Single replacements in a nanobody against a DinI family protein

The starting design was a 116-residue nanobody (VHH), modelled with all three CDR loops against a DinI family protein. The structures and the effects on binding described here were all computed, so each is a prediction and none is a measurement. Numbering runs sequentially along each chain, without an antibody numbering scheme.

Target sequence: MRIEISIAKEKISKMPKGSTEALKQEMTRRVSKRYDDVEVIVKSASNDGLSVFRVTDKDEAKAFVQETLQDTWENADDWFVQ

Starting design: QVQLVESGGGLVQPRGSLRLSCAASGFSVRLARMSWYRQAPGKEREMVSTIRSTGGRTNYSDSVKGRFTISRDNAKNTVYLHMNSLKPEDTAVYYCNANSFFNNPWGQGTQVTVSS

The nanobody sat mainly along the target helix that carries Q66 to E74. In CDR1, R30 formed a salt bridge with target E67, L31 lay against Q66 and E67, and R33 hydrogen-bonded to E74. In CDR2, R52 reached target N75 and D78, S53 hydrogen-bonded to E74, and T54 rested on D71. In CDR3, N99 met target Q70, F101 lay between the helix and a neighbouring strand, and F102 covered D48 and G49. Each round made one replacement in the nanobody and was compared with the baseline, meaning the best design up to that point.

Round 1 tested S100Q in CDR3, where the serine had only grazed target Q70 and W73. Predicted affinity decreased sharply, and the variant could not be placed on the target with confidence. A small residue may be needed here to let the loop lie close to the helix.

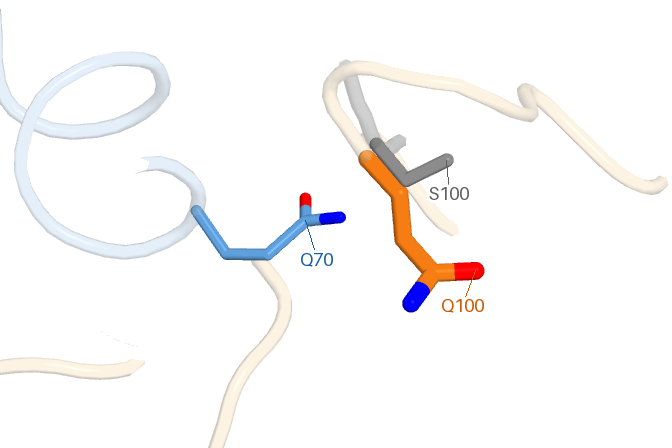
S100Q beside target Q70, with the old side chain in gray, the new one in orange and target residues in blue. Only one of the repeated predictions is pictured each time, with dashes for its possible hydrogen bonds; the text counts only contacts that most of the models share.

In round 2 the replacement was N99H. The asparagine had used its backbone to hydrogen-bond to target Q70. Predicted affinity was essentially unchanged, and the baseline stayed. Histidine kept that bond and laid its ring against E74, apparently too little extra contact to matter.

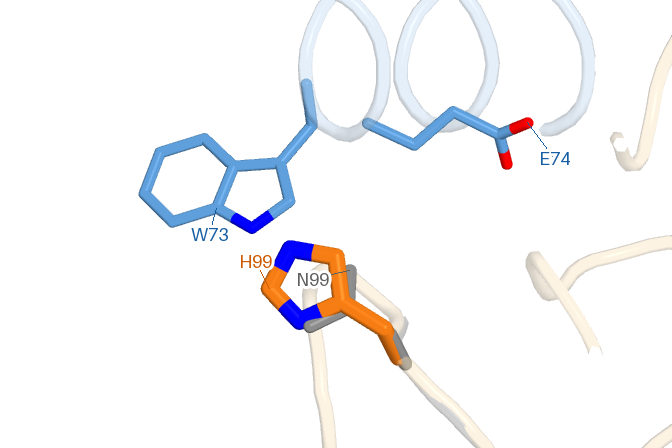
N99H with target W73 and E74.

Round 3 tried N99R, again replacing the asparagine whose main chain bonded to target Q70. The predicted effect was strongly negative. The backbone bond survived, but arginine formed no salt bridge with the nearby E74. A long, flexible, charged side chain may be costly to accommodate here without a partner.

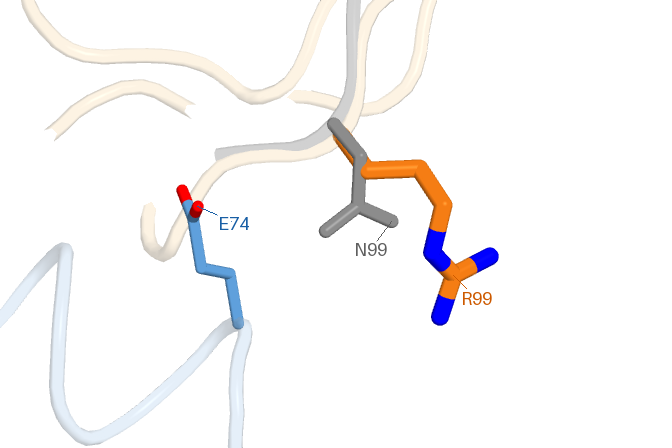
N99R with target E74.

Round 4 turned to CDR2 with R52S. The arginine had made a hydrogen bond to target N75 and a salt bridge with D78. The replacement was expected to enhance affinity, and it entered the baseline. Serine gave up both interactions and merely brushed E74, so the contacts do not explain the gain. Possibly the bulky arginine cost more to hold in place than its polar bonds returned.

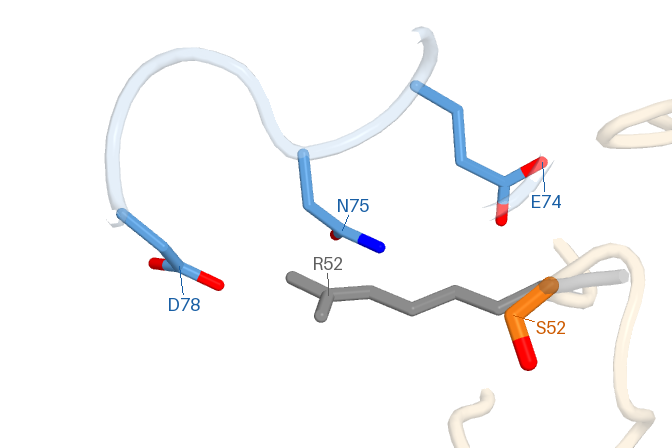
R52S with target E74, N75 and D78.

Round 5 introduced A32S in CDR1, at an alanine in faint contact with target Q70 and E74. The modelled interaction got much weaker. Serine made the same faint contacts, which leaves the loss unexplained. One possibility is that a hydroxyl is poorly tolerated in a sheltered spot that suits a methyl group.

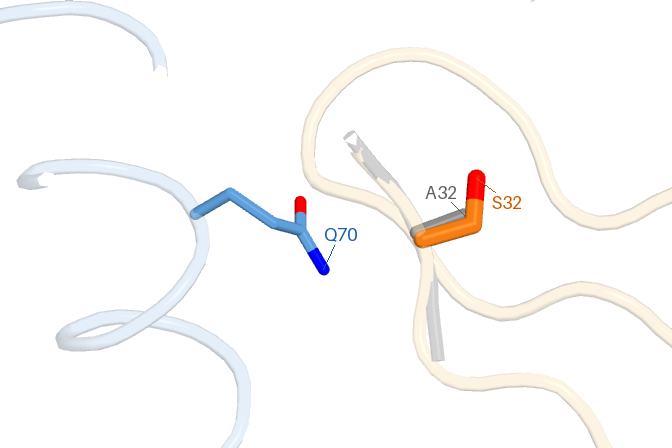
A32S with target Q70.

Round 6 examined R57S in CDR2, where the arginine had lightly touched target N75 and D78. This was predicted to impair binding. Serine had no consistent contact with the target. The arginine may have offered a loose attraction to the acidic surface around D78, even without a salt bridge.

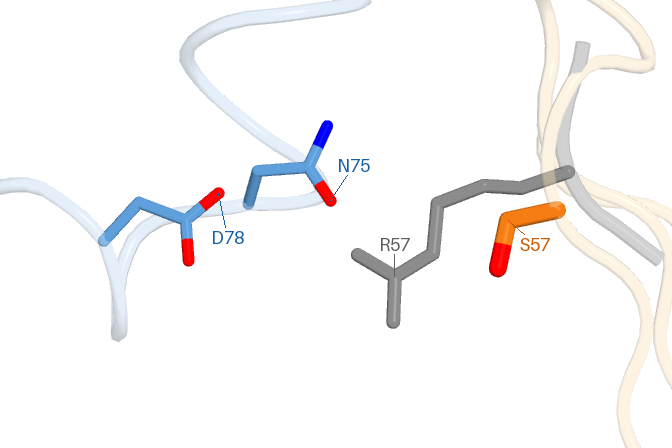
R57S with target N75 and D78.

Round 7 made the replacement R33K in CDR1. The arginine had been hydrogen-bonded to target E74, including to its backbone. The predicted effect was neutral, and arginine was retained. Lysine lost the hydrogen bonds but lay against E74, which suggests that a long, positive side chain could serve without those particular bonds.

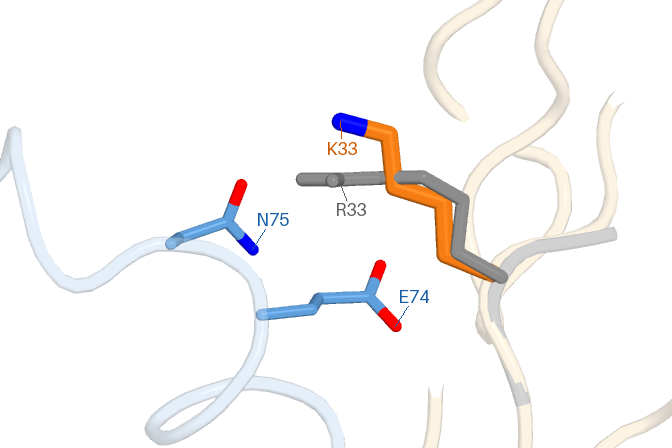
R33K with target E74 and N75.

In round 8, F102S replaced the CDR3 ring that covered target D48 and G49. The modelled interaction was about as strong as before, so the baseline did not change. Serine only skimmed D48. The phenylalanine's contact with this polar edge of the site evidently contributed little.

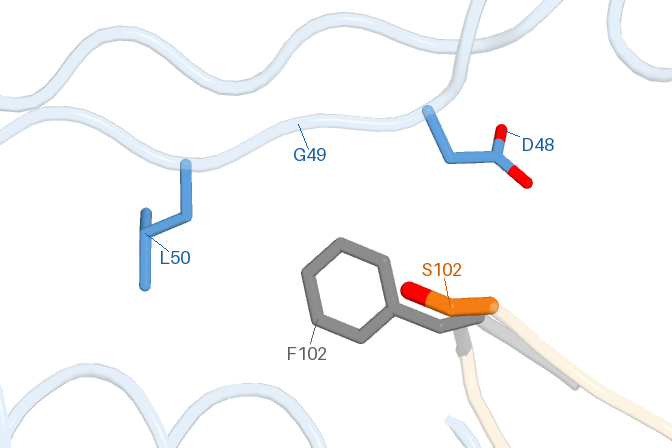
F102S with target D48, G49 and L50.

Round 9 tested F101G. This phenylalanine had nestled against target I5, I7, D48, L69 and W73, while its backbone hydrogen-bonded to K11 and Q70. Predicted affinity fell steeply, and no reliable binding position emerged. Glycine probably left a largely hydrophobic pocket empty, and may also have loosened the loop.

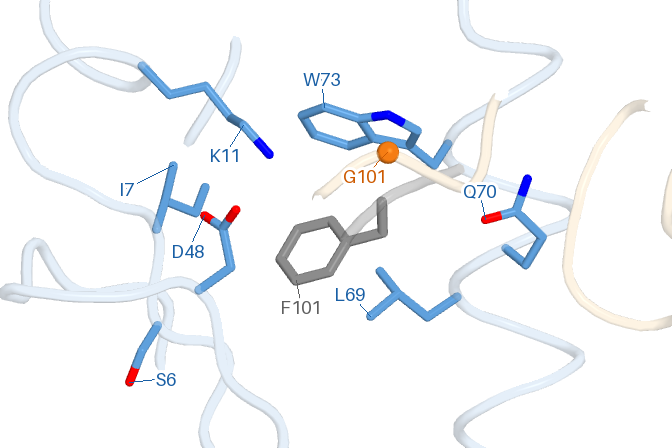
F101G, laid onto the earlier design's pose, with target S6, I7, K11, D48, L69, Q70 and W73.

Round 10 brought L31M to CDR1, where leucine had rested on target Q66 and E67. The replacement was expected to reduce affinity. Methionine kept those contacts and extended to Q70, so a wider reach did not translate into a gain. The more compact, branched leucine may fit this helix surface with less loss of flexibility.

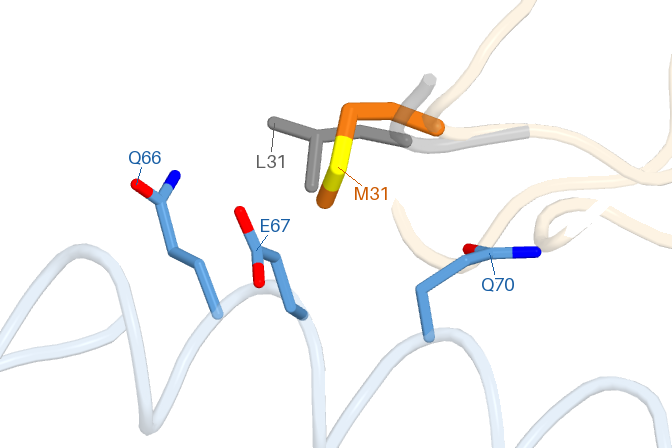
L31M with target Q66, E67 and Q70.

Round 11 tried R33N, replacing the arginine that bonded to target E74. The predicted effect was large and negative, with the placement of the nanobody left uncertain. Since lysine had been tolerated, the likely need was for length, positive charge or both, and asparagine offers neither.

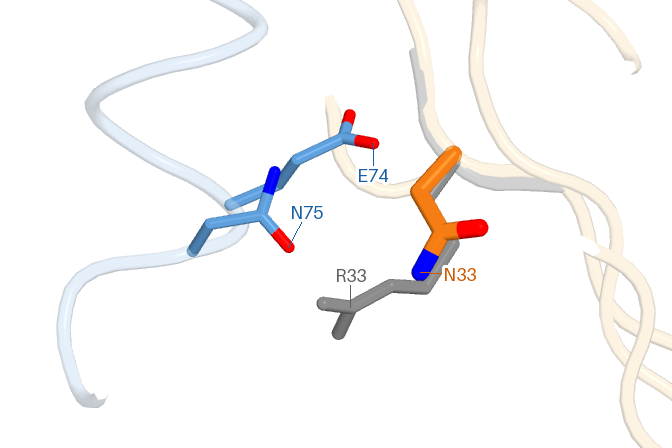
R33N, laid onto the earlier design's pose, with target E74 and N75.

Round 12 examined N99Y, at the asparagine with the backbone bond to target Q70. Predicted affinity increased, and the tyrosine joined S52 in the baseline. It preserved the bond and settled against both W73 and E74. A large, flat aromatic ring seems to suit this surface: histidine had contacted E74 without reaching W73, and arginine had lain against neither.

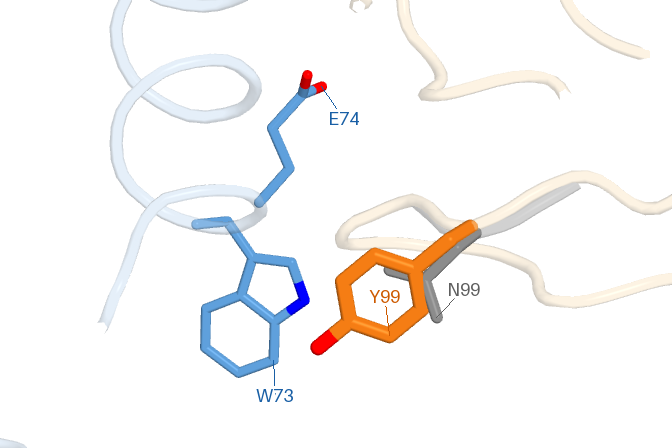
N99Y with target W73 and E74.

In round 13 the replacement was F101L, at the ring seated among target I5, I7, D48, L69 and W73. The modelled interaction got weaker. Leucine held on to I7, L69, W73 and the backbone bond to K11, but lost I5, D48 and the bond to Q70. Elsewhere, nanobody S53 gained contact with Q70, and F102 gained contact with L69 and a backbone bond to K11. These adjustments apparently could not make up for a less completely filled pocket.

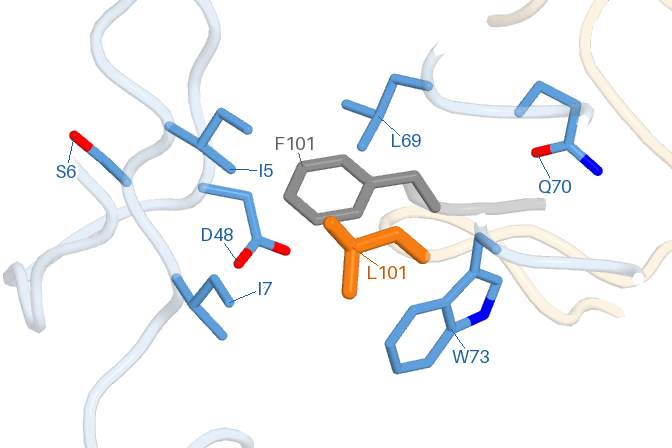
F101L with target I5, S6, I7, D48, L69, Q70 and W73.

Round 14 tested S53R in CDR2. The serine had hydrogen-bonded to target E74 through both its backbone and its hydroxyl. The change was predicted to impair binding severely. Arginine kept the backbone bond, lay along E67 and Q70 and formed a salt bridge with D71, while nanobody R33 gained a backbone bond to E74. The hydroxyl bond was gone, however, and that short, close fit to E74 probably mattered more than the added contacts.

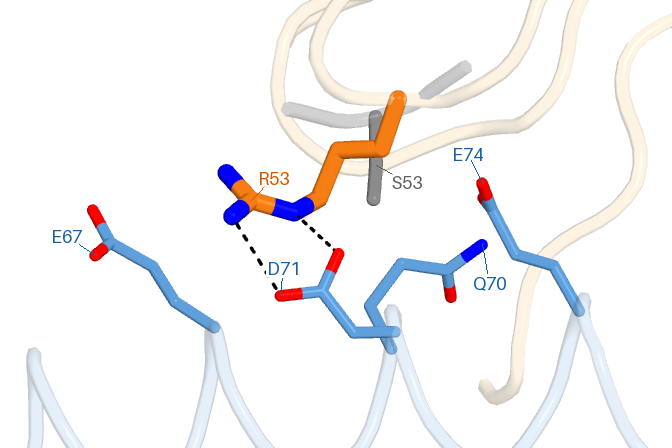
S53R with target E67, Q70, D71 and E74.

Round 15 introduced S100D, at the serine lying lightly against target Q70 and W73. Predicted affinity dropped greatly, and the model gave no trustworthy arrangement of the complex. Neutral glutamine had fared similarly, so limited room is the simpler explanation, although a negative charge near this acidic helix could add to the cost.

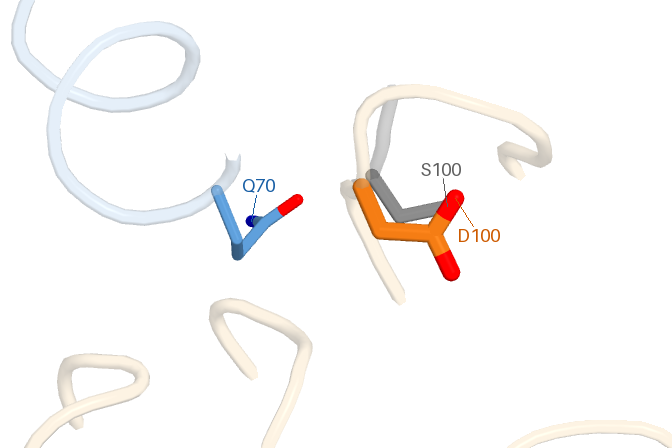
S100D with target Q70.

Round 16 tried F101N, replacing the phenylalanine in the pocket lined by target I5, I7, L69 and W73. This was expected to reduce affinity greatly, and the variant found no well-defined position on the target. Asparagine is close to leucine in size, so its larger penalty suggests that the pocket favors nonpolar character as well as bulk.

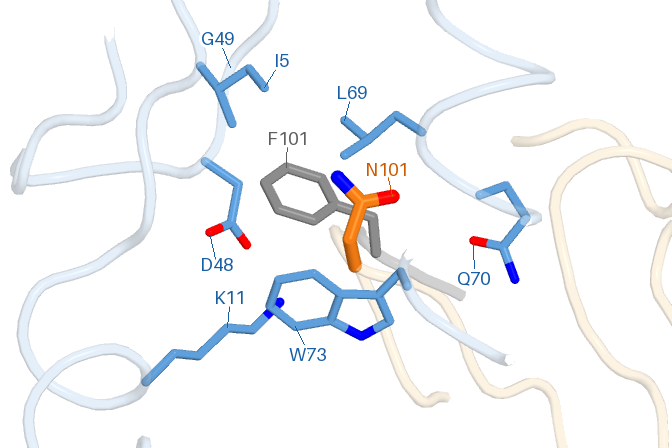
F101N with target I5, K11, D48, G49, L69, Q70 and W73.

Round 17 made the replacement S53D, at the serine whose hydroxyl and backbone bonded to target E74. The modelled interaction became far weaker, and the binding mode was unresolved. Like arginine, aspartate removed the hydroxyl, and it would also put a negative charge beside D71 and E74. The losses with both charges pointed to a preference for a small, neutral hydrogen-bond donor.

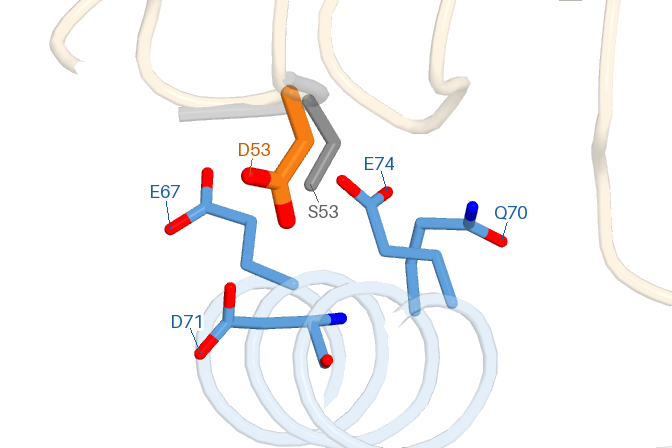
S53D, laid onto the earlier design's pose, with target E67, Q70, D71 and E74.

The best design overall carried R52S and N99Y. Its predicted affinity was far higher than that of the starting design, and its interface was modelled with confidence.

Final design: QVQLVESGGGLVQPRGSLRLSCAASGFSVRLARMSWYRQAPGKEREMVSTISSTGGRTNYSDSVKGRFTISRDNAKNTVYLHMNSLKPEDTAVYYCNAYSFFNNPWGQGTQVTVSS

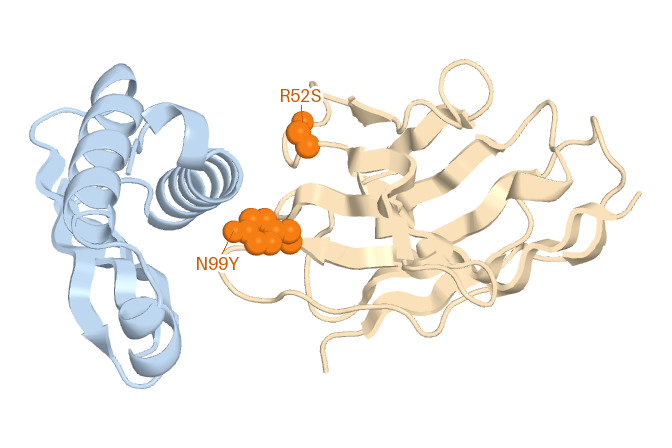
The whole final complex, with the target in pale blue, the nanobody in pale orange and the side chains that differ from the start as orange spheres.

The predictions favored a binder that fills the target pocket around I5, I7, L69 and W73 with a large hydrophobic ring, as F101 did, and lays another aromatic side chain, Y99, against W73 and E74. Around target E74 they favored a small hydroxyl at nanobody position 53 and a long, positive residue at 33. Leucine was preferred to methionine at 31, next to the untested R30 salt bridge with target E67. Serine was preferred at 52 and arginine at 57, while 102 could do without its ring.

The changes to avoid, by these predictions, were smaller or polar residues at 101, larger ones at 100, a hydroxyl at 32, a short neutral residue at 33, arginine at 99 and either charge at 53. Although the target helix is acidic, the models rewarded a close fit to it more consistently than added positive charge or salt bridges.